# Nanobody edits against a Bacillaceae phage tail assembly chaperone G

The target was phage tail assembly chaperone G from Bacillaceae.

Target sequence: MIKLTLRNPETGKNNTYTETFVSSRHLREVVEFGTKTEKGELNEVEQLDEMITIVASAFSSENVTYDSILDGLSSNKLNETLDGIMTQILGGSDEDDESGKQKAEHTKSH

Starting nanobody (VHH) binder: DVQLVESGGGLVQPGGSLRLSCAASESIFKFLYMAWYRQGPGEQRELVAVISRGGPTGYADSVKGRFTISRDNAKNMVYLLMSNLRPEDTAVYYCNRVLGEPWGQGTQVTVSS

Computed backbone of the complex, before any changes:
């Protein structure tokens, strides 16, 4: 289960979005991001953009988008929040998962 | 050469606590994500906790609220504080980078009344 709280700029209120099912595709994306980052393949802007894209795609709500993430999180909390959600995706879901440790095969494709 | 050394396991009563330690080589510890896994008798190895180099953590639902993963970047150490232990937590516990190989020997945790 993953959660994201975004400030709505029009109302000033916080909205919390929850996904109880996070597919193995999203887990694979997070592992791939980790591999690219470790190899130095992404500059800081590219890292941020990939993090935002992965997080936005993991939520089914139409209100979780690239722009709503950027507008709904304070600048000093953006990276920490995205890193936290991506780490929670790696923590896995027990729902459809045989094991949380052996999901992504593509990390061996170097 | 890659080296992972798990320690801190033991026999504990239900409701008890243990703190596991993992010493990892610098080459493993530099990875973005470090994790604890466990393998019970006759079961597949499963992830129980993960920690990002930046500090954020993630947990399997079966241990959420009871287990706490932490890291000491200066010492290349990862820890798992296990509280309110249950018989179903009985397993060999392993640390590694996410999707890493090879595995260490692990440390046995046995929770029995």
């Amino acid at each position: 289960m993953i959660k994201l709280t975004l400030r709505n700029p029009e109302t000033g209120k916080n909205n919390t979005y929850t996904e109880t099912f996070v597919s193995s595709r999203h887990l694979r994306e997070v592992v791939e991001f980790g591999t690219k980052t470790e190899k130095g393949e992404l500059n800081e802007v590219e890292q941020l953009d990939e993090m935002i894209t992965i997080v936005a795609s993991a939520f089914s709500s139409e209100n979780v988008t690239y722009d709503s993430i950027l507008d709904g999180l304070s600048s000093n909390k953006l990276n920490e929040t995205l890193d936290g959600i991506m780490t929670q995706i790696l923590g896995g879901s027990d729902e459809d998962d045989e094991s949380g440790k052996q999901k992504a095969e593509h990390t061996k494709s170097h | 050469d890659v080296q992972l050394v798990e320690s801190g396991g033991g026999l504990v009563q239900p409701g008890g606590s243990l703190r596991l330690s993992c010493a990892a080589s610098e080459s493993i510890f530099k990875f973005l994500y470090m994790a604890w896994y466990r393998q019970g008798p006759g079961e597949q190895r499963e992830l129980v906790a993960v920690i990002s180099r930046g500090g954020p953590t993630g947990y399997a639902d079966s241990v959420k609220g009871r287990f706490t993963i932490s890291r000491d970047n200066a010492k290349n150490m990862v820890y798992l504080l296990m509280s309110n232990l249950r018989p179903e937590d009985t397993a060999v516990y392993y640390c590694n980078r996410v999707l890493g190989e090879p595995w260490g020997q692990g440390t046995q945790v046995t929770v029995s009344s």

All structures and effects were computed rather than measured, with each effect derived by comparing predicted interfaces.

Mutant 1. K30R, V50G and L99Q were made in the starting binder, the first parent (the best design so far). K30 in CDR1 grazed target E38, V50 in CDR2 rested on target T87 and L90, and L99 in CDR3 lay against target V31. The predicted interaction suffered, and the edits were dropped. No reliable binding position emerged; removing the valine may have cost hydrophobic contact, but the edits could not be separated.

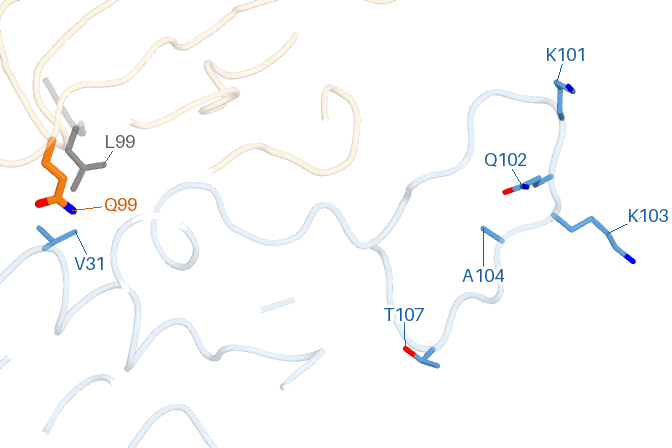
L99Q is shown with target V31 and K101 to A104, with the old side chain gray, the new one orange and target residues blue. These views use one predicted model apiece and draw its polar contacts as dashes; a bond that most other predictions lack is treated as absent in the text.

Mutant 2. G58A added a methyl group to a CDR2 glycine that only brushed target T87, Q88 and G91. Introducing it gave a large improvement in predicted binding, and this mutant became the parent. The binder shifted, A58 packed against target T87 and Q88, and the binder's T57 backbone hydrogen-bonded to that glutamine. The methyl probably filled a small gap against the helix, outweighing the packing that binder V50 and S52 lost with target T87.

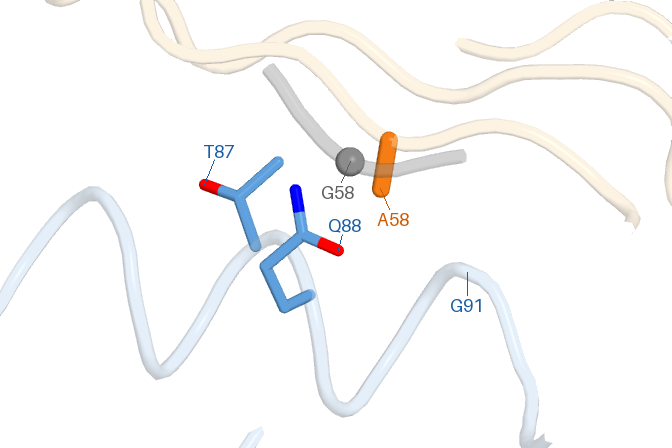
G58A is shown with target T87, Q88 and G91.

Mutant 3. K30H, F31Y and S52L changed two CDR1 residues that skimmed target E38 and a CDR2 serine that hydrogen-bonded to target D83. The combination was predicted to be strongly affinity-reducing and was discarded. The complex could not be modelled with confidence. Leucine lacks the serine hydroxyl, so a lost hydrogen bond was one plausible contributor.

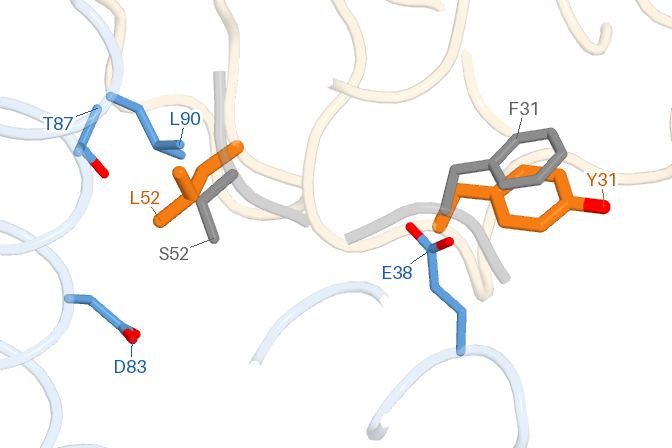
S52L and F31Y are shown with target E38, D83, T87 and L90.

Mutant 4. L99E put an acid in place of the leucine lying against target V31. The modelled interaction suffered, and the parent was kept. E99 still reached that valine, but the binder moved: its F31 gained contact with target G34, and its L32 lost a backbone hydrogen bond to target E38. The cost in this parent may have come from that rearrangement.

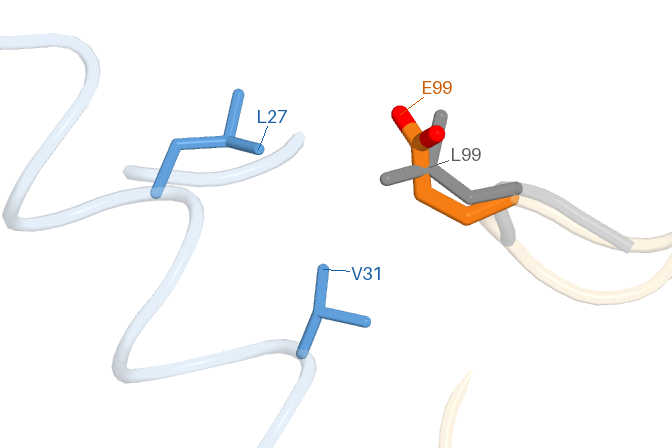
L99E is shown with target L27 and V31.

Mutant 5. A58H enlarged the alanine seated against target T87 and Q88. The result was a decline in predicted binding, so alanine stayed. In a shifted pose, H58 hydrogen-bonded to target Q88 and packed against it and G91, while binder V50 regained target T87. These gains did not explain the decline, although alanine may simply have fitted the space better than either glycine or a ring.

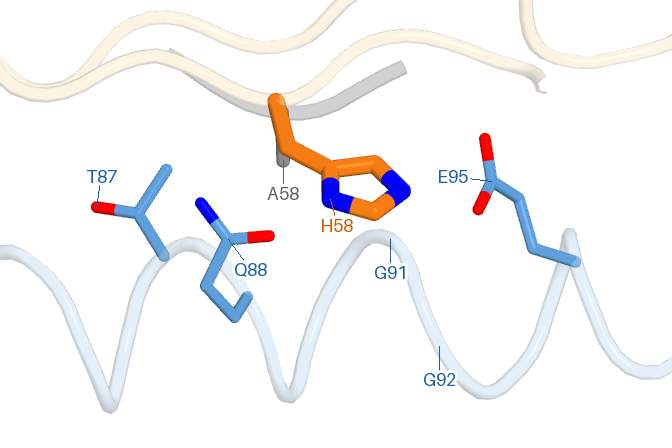
A58H is shown with target T87, Q88, G91, G92 and E95.

Mutant 6. L32D, S52I and Y59N were combined. L32 in CDR1 lay along target F33, G34 and T37, with its backbone bonded to E38; S52 bonded to target D83, and Y59 in CDR2 grazed target G91. The set sharply reduced computed affinity and was not retained. No dependable pose was found, possibly because a nonpolar contact had become charged and the serine hydroxyl was gone.

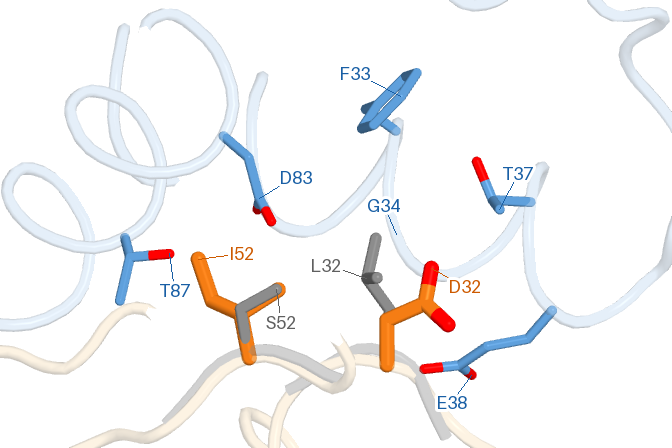
L32D and S52I are overlaid on the parent's pose, with target F33, G34, T37, E38 and D83.

Mutant 7. L32Q, Y33I and S52G altered the same leucine and serine, plus a CDR1 tyrosine resting on target V30 and L90. The predicted interaction suffered greatly, leaving the parent in place. The binder could not be placed reliably. Loss of the aromatic ring from a hydrophobic patch may have contributed, as may either accompanying edit.

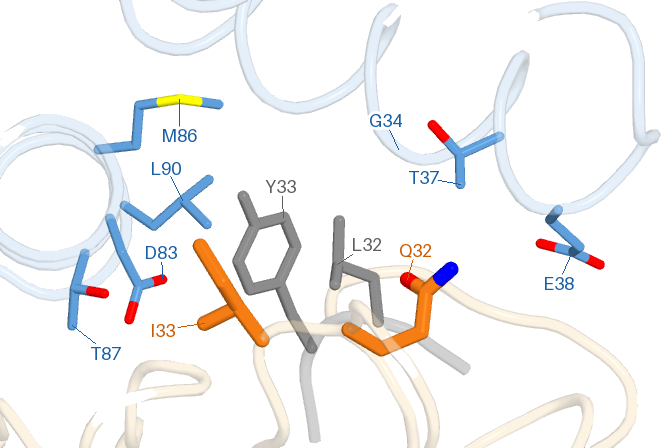
Y33I and L32Q are shown with target G34, T37, E38, M86 and L90.

Mutant 8. F31Y alone added a hydroxyl to the ring that skimmed target E38. Introducing it brought a decline in expected binding, and phenylalanine was kept. Y31 packed more fully against that glutamate, but the binder shifted and its L32 backbone lost the hydrogen bond to the same residue. As in mutant 4, the new packing may not have repaid that loss.

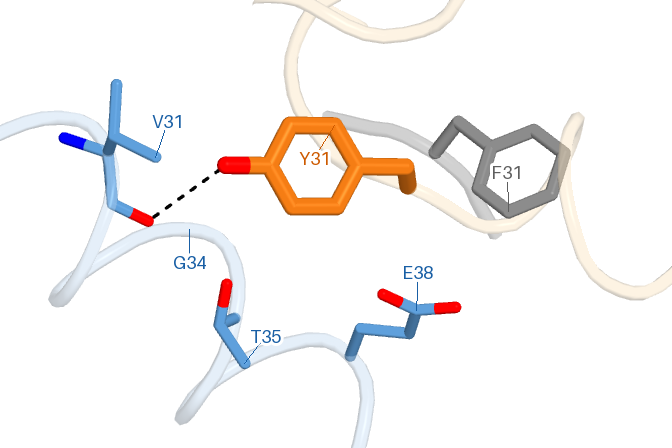
F31Y is shown with target V31, G34, T35 and E38.

Mutant 9. L32Y placed an aromatic ring where leucine met target F33, G34 and T37. The edit was affinity-enhancing in the prediction and joined G58A in the parent. As the pose adjusted, Y32 preserved those contacts and the backbone hydrogen bond, and also packed against target E38. The broad ring probably covered more of the helix, where target G34 leaves the surface open.

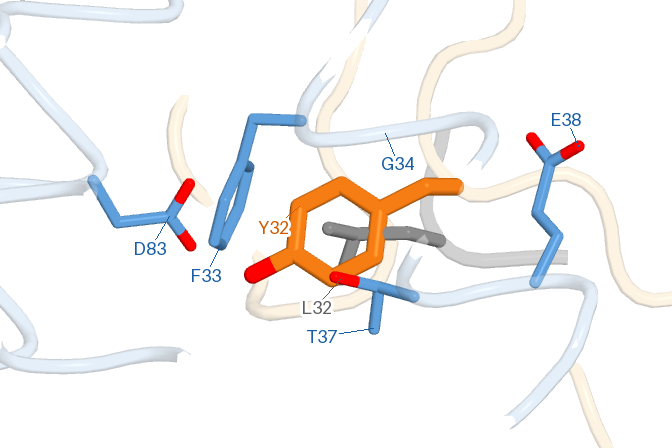
L32Y is shown with target F33, G34, T37, E38 and D83.

Mutant 10. Y32D exchanged that ring, spanning target F33, G34, T37 and E38, for a short acid. The computed interaction suffered severely, and tyrosine remained. D32 retained only target G34 and T37 and lost the backbone hydrogen bond. Reduced coverage and repulsion from target E38 and D83 were likely causes.

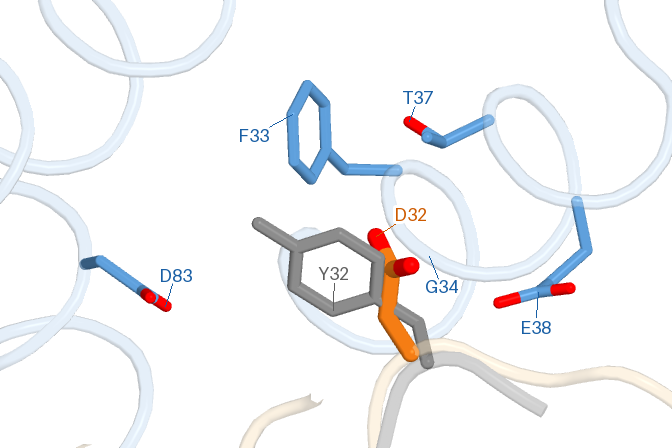
Y32D is shown with target F33, G34, T37, E38 and D83.

Mutant 11. F31G, Y33H and L99F were made together. F31 had brushed target E38, Y33 had covered target V30, G34 and L90, and L99 had touched target V31. What followed was a steep decline in predicted binding, and the edits were dropped. No trustworthy complex emerged. The smaller, more polar histidine may have suited the hydrophobic patch poorly, though its effect was not isolated.

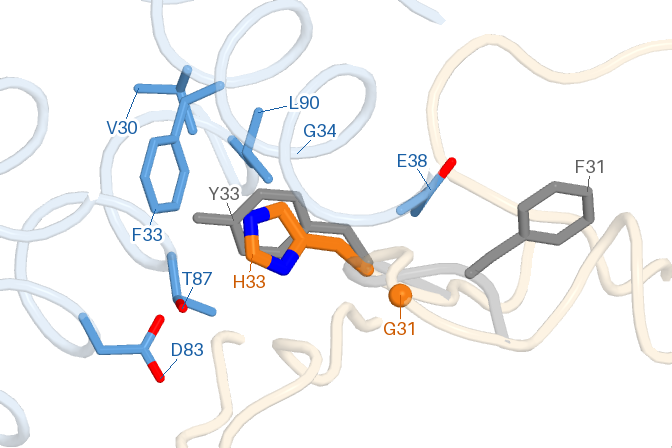
Y33H and F31G are overlaid on the parent's pose, with target V30, G34, E38 and L90.

Mutant 12. V50T, P56G and V98I changed three packing residues: V50 against target T87 and L90, P56 in CDR2 against target D83 and G84, and V98 in CDR3 against target L90. The combination was modelled as strongly affinity-reducing and was set aside. T50 and I98 kept their partners, and the G56 backbone bonded to target D83. In the shifted pose, binder Y32 also bonded to that aspartate, while binder Y33 and L47 reached target T87 and G92, respectively. The contacts did not account for the loss; a more flexible CDR2 or a hydroxyl beside target L90 might have.

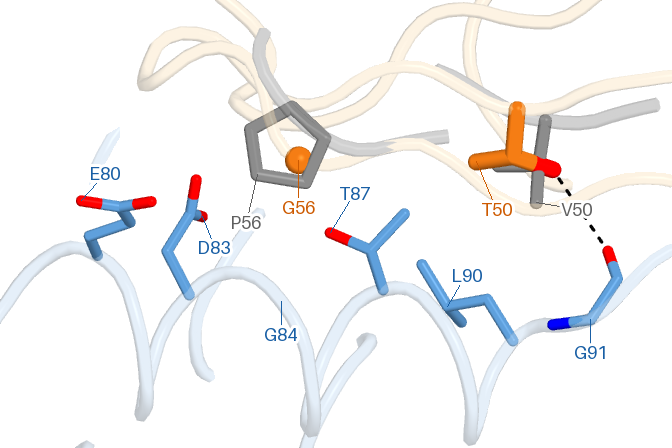
V50T and P56G are shown with target D83, G84, T87 and L90.

Mutant 13. F31V, S52N and L99K replaced the ring near target E38, the serine bonded to target D83 and the leucine on target V31. The predicted interaction suffered heavily, and the parent stood. The binding position was too uncertain to assign contacts. Asparagine can donate hydrogen bonds but may have been too long for the serine's site, and the other edits could also have mattered.

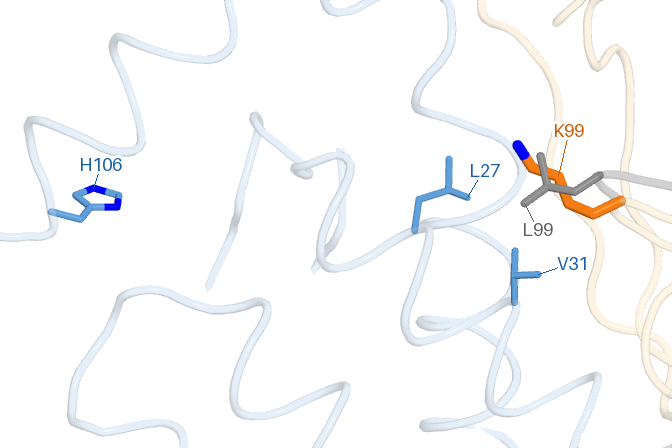
L99K is shown with target L27, V31 and H106.

Mutant 14. P56N alone replaced the proline resting on target D83 and G84. It produced a large decline in computed binding and was not adopted. N56 kept both contacts, reached target T87 and hydrogen-bonded to target D83. Binder Y32 also bonded to that aspartate but stopped packing against target E38. The richer local contacts left the decline unexplained, although this parent may have relied on proline to shape CDR2.

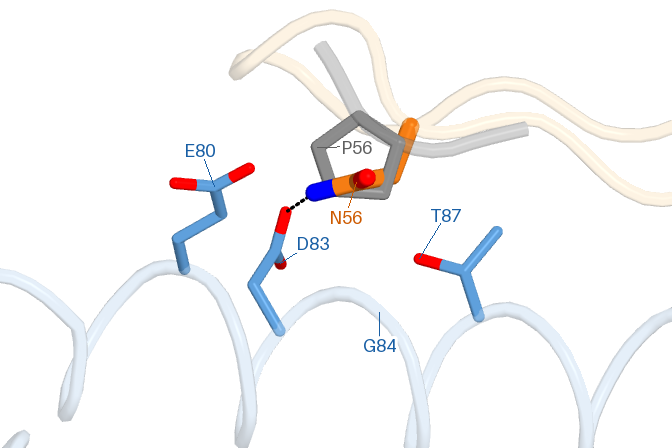
P56N is shown with target E80, D83, G84 and T87.

Mutant 15. S52Y substituted a bulky ring for the serine hydrogen-bonded to target D83. The edit greatly reduced predicted affinity, so serine was retained. No convincing pose remained. Since tyrosine also carries a hydroxyl, this single edit suggested that small size mattered here, consistent with the combinations containing leucine, isoleucine or asparagine.

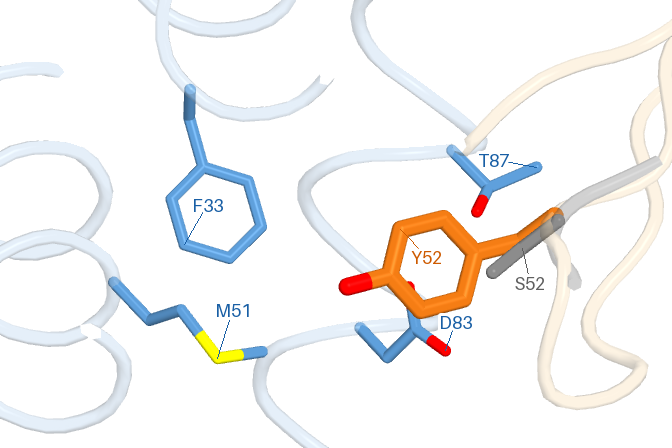
S52Y is overlaid on the parent's pose, with target F33, M51, D83 and T87.

Mutant 16. P56S put a small polar residue in place of the proline on target D83 and G84. The modelled interaction suffered badly, and the parent was unchanged. S56 hydrogen-bonded to target D83 and the G84 backbone, and touched target T87. The binder shifted, bringing its F31 onto target G34 and T35. Its Y32 gained a bond to target D83 but lost target G34 and E38, including the backbone bond. Removing proline may thus have unsettled CDR1 as well.

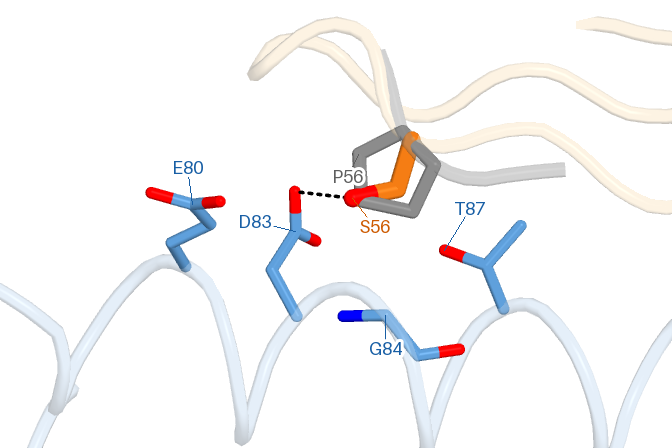
P56S is shown with target E80, D83, G84 and T87.

Mutant 17. F29A, P56N and L99E were combined. F29 in CDR1 had no consistent target contact, P56 lay on target D83 and G84, and L99 met target V31. Together they gave an improvement in predicted binding, and all three entered the parent. N56 made the same contacts as in mutant 14, E99 stayed against target V31, and A29 had no regular partner. Binder Y32 traded packing against target G34 and E38 for packing and a hydrogen bond with target D83. P56N and L99E had each been unfavorable alone, the latter in an earlier parent, and the contacts did not explain the reversal. F29A may have let CDR1 accommodate them, but it was never tested separately.

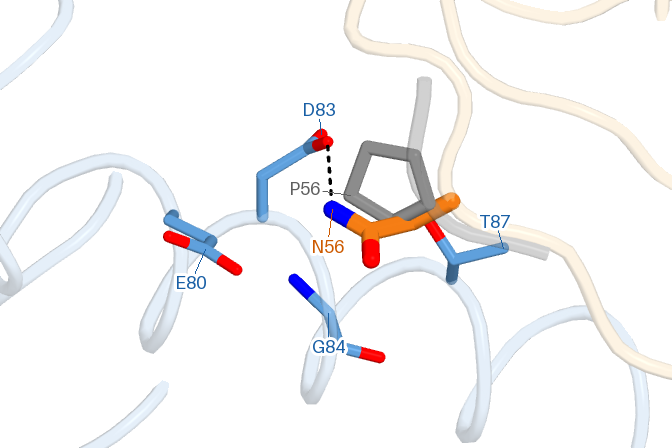
P56N is shown with target E80, D83, G84 and T87.

Mutant 18. K30R swapped one basic residue for another where lysine grazed target E38. The edit was essentially affinity-neutral in the prediction, and lysine was kept. R30 only skimmed target T37 and E38, suggesting that a conservative change at the rim mattered little.

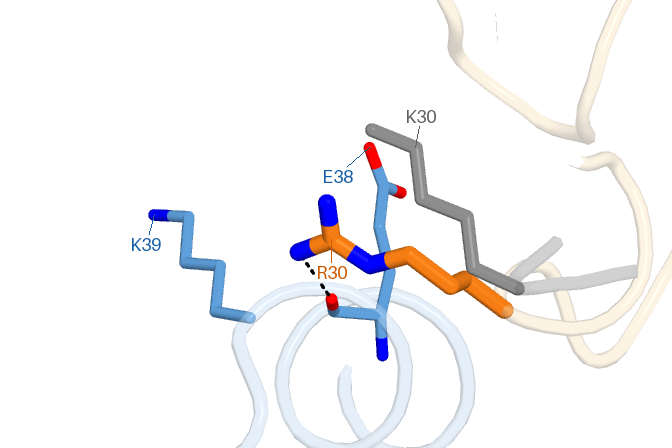
K30R is shown with target E38 and K39.

Mutant 19. F31K, R97Y and V98T were made together. In this parent, F31 packed against target E38, R97 in CDR3 formed a salt bridge with it, and V98 touched target V31 and L90. The predicted interaction suffered, and the edits were dropped. In a shifted pose, K31 still met the glutamate, but Y97 made no lasting contact, T98 lost target L90 and binder E99 lost target V31. The missing salt bridge and reduced hydrophobic packing probably shared responsibility.

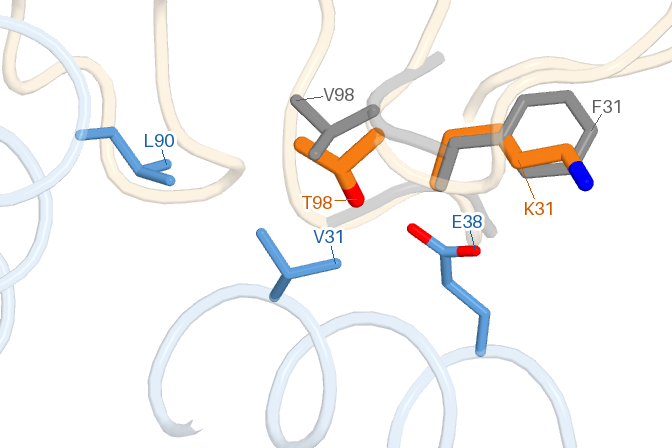
V98T and F31K are shown with target V31, E38 and L90.

The best design overall was mutant 17, which carried F29A, L32Y, P56N, G58A and L99E. Its predicted binding was far better than that of the starting binder, and its interface was modelled with confidence.

Final sequence: DVQLVESGGGLVQPGGSLRLSCAASESIAKFYYMAWYRQGPGEQRELVAVISRGGNTAYADSVKGRFTISRDNAKNMVYLLMSNLRPEDTAVYYCNRVEGEPWGQGTQVTVSS

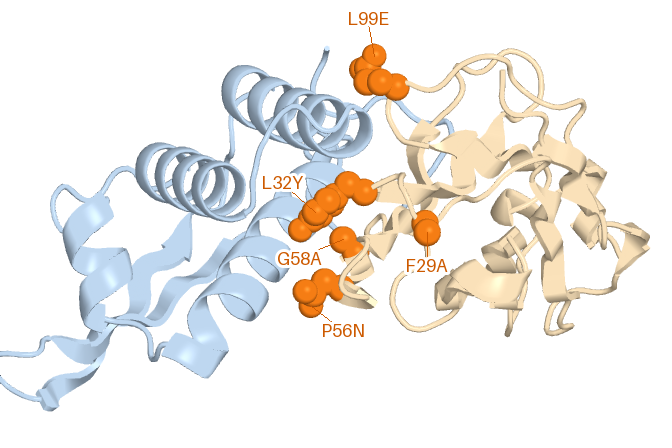
The whole final complex is shown with the target pale blue, the binder pale orange and the side chains that differ from the start as orange spheres.

Against the target helix spanning V30 to E38, the predictions favored broad aromatic side chains in CDR1. Tyrosine outperformed leucine and aspartate at binder position 32, while binder Y33 covered target V30, G34 and L90. Nonpolar V50 and V98 in the binder also met target L90, and binder R97 paired with target E38, although positions 33, 50, 97 and 98 were edited only in combinations. Binder L47, in the framework, touched target G91, and binder R53 hydrogen-bonded to target Q47; neither was varied.

Against the target helix spanning D83 to G91, the predictions favored small CDR2 residues: alanine at position 58 against target T87 and Q88, and serine at position 52 bonded to target D83. In the binder, they disfavored bulk at 52 or 58, an acid at 32 and the lone replacements tried for P56. N56 and E99 were favored only as a set with A29, and extra hydrogen bonds alone were no assurance of better predicted binding.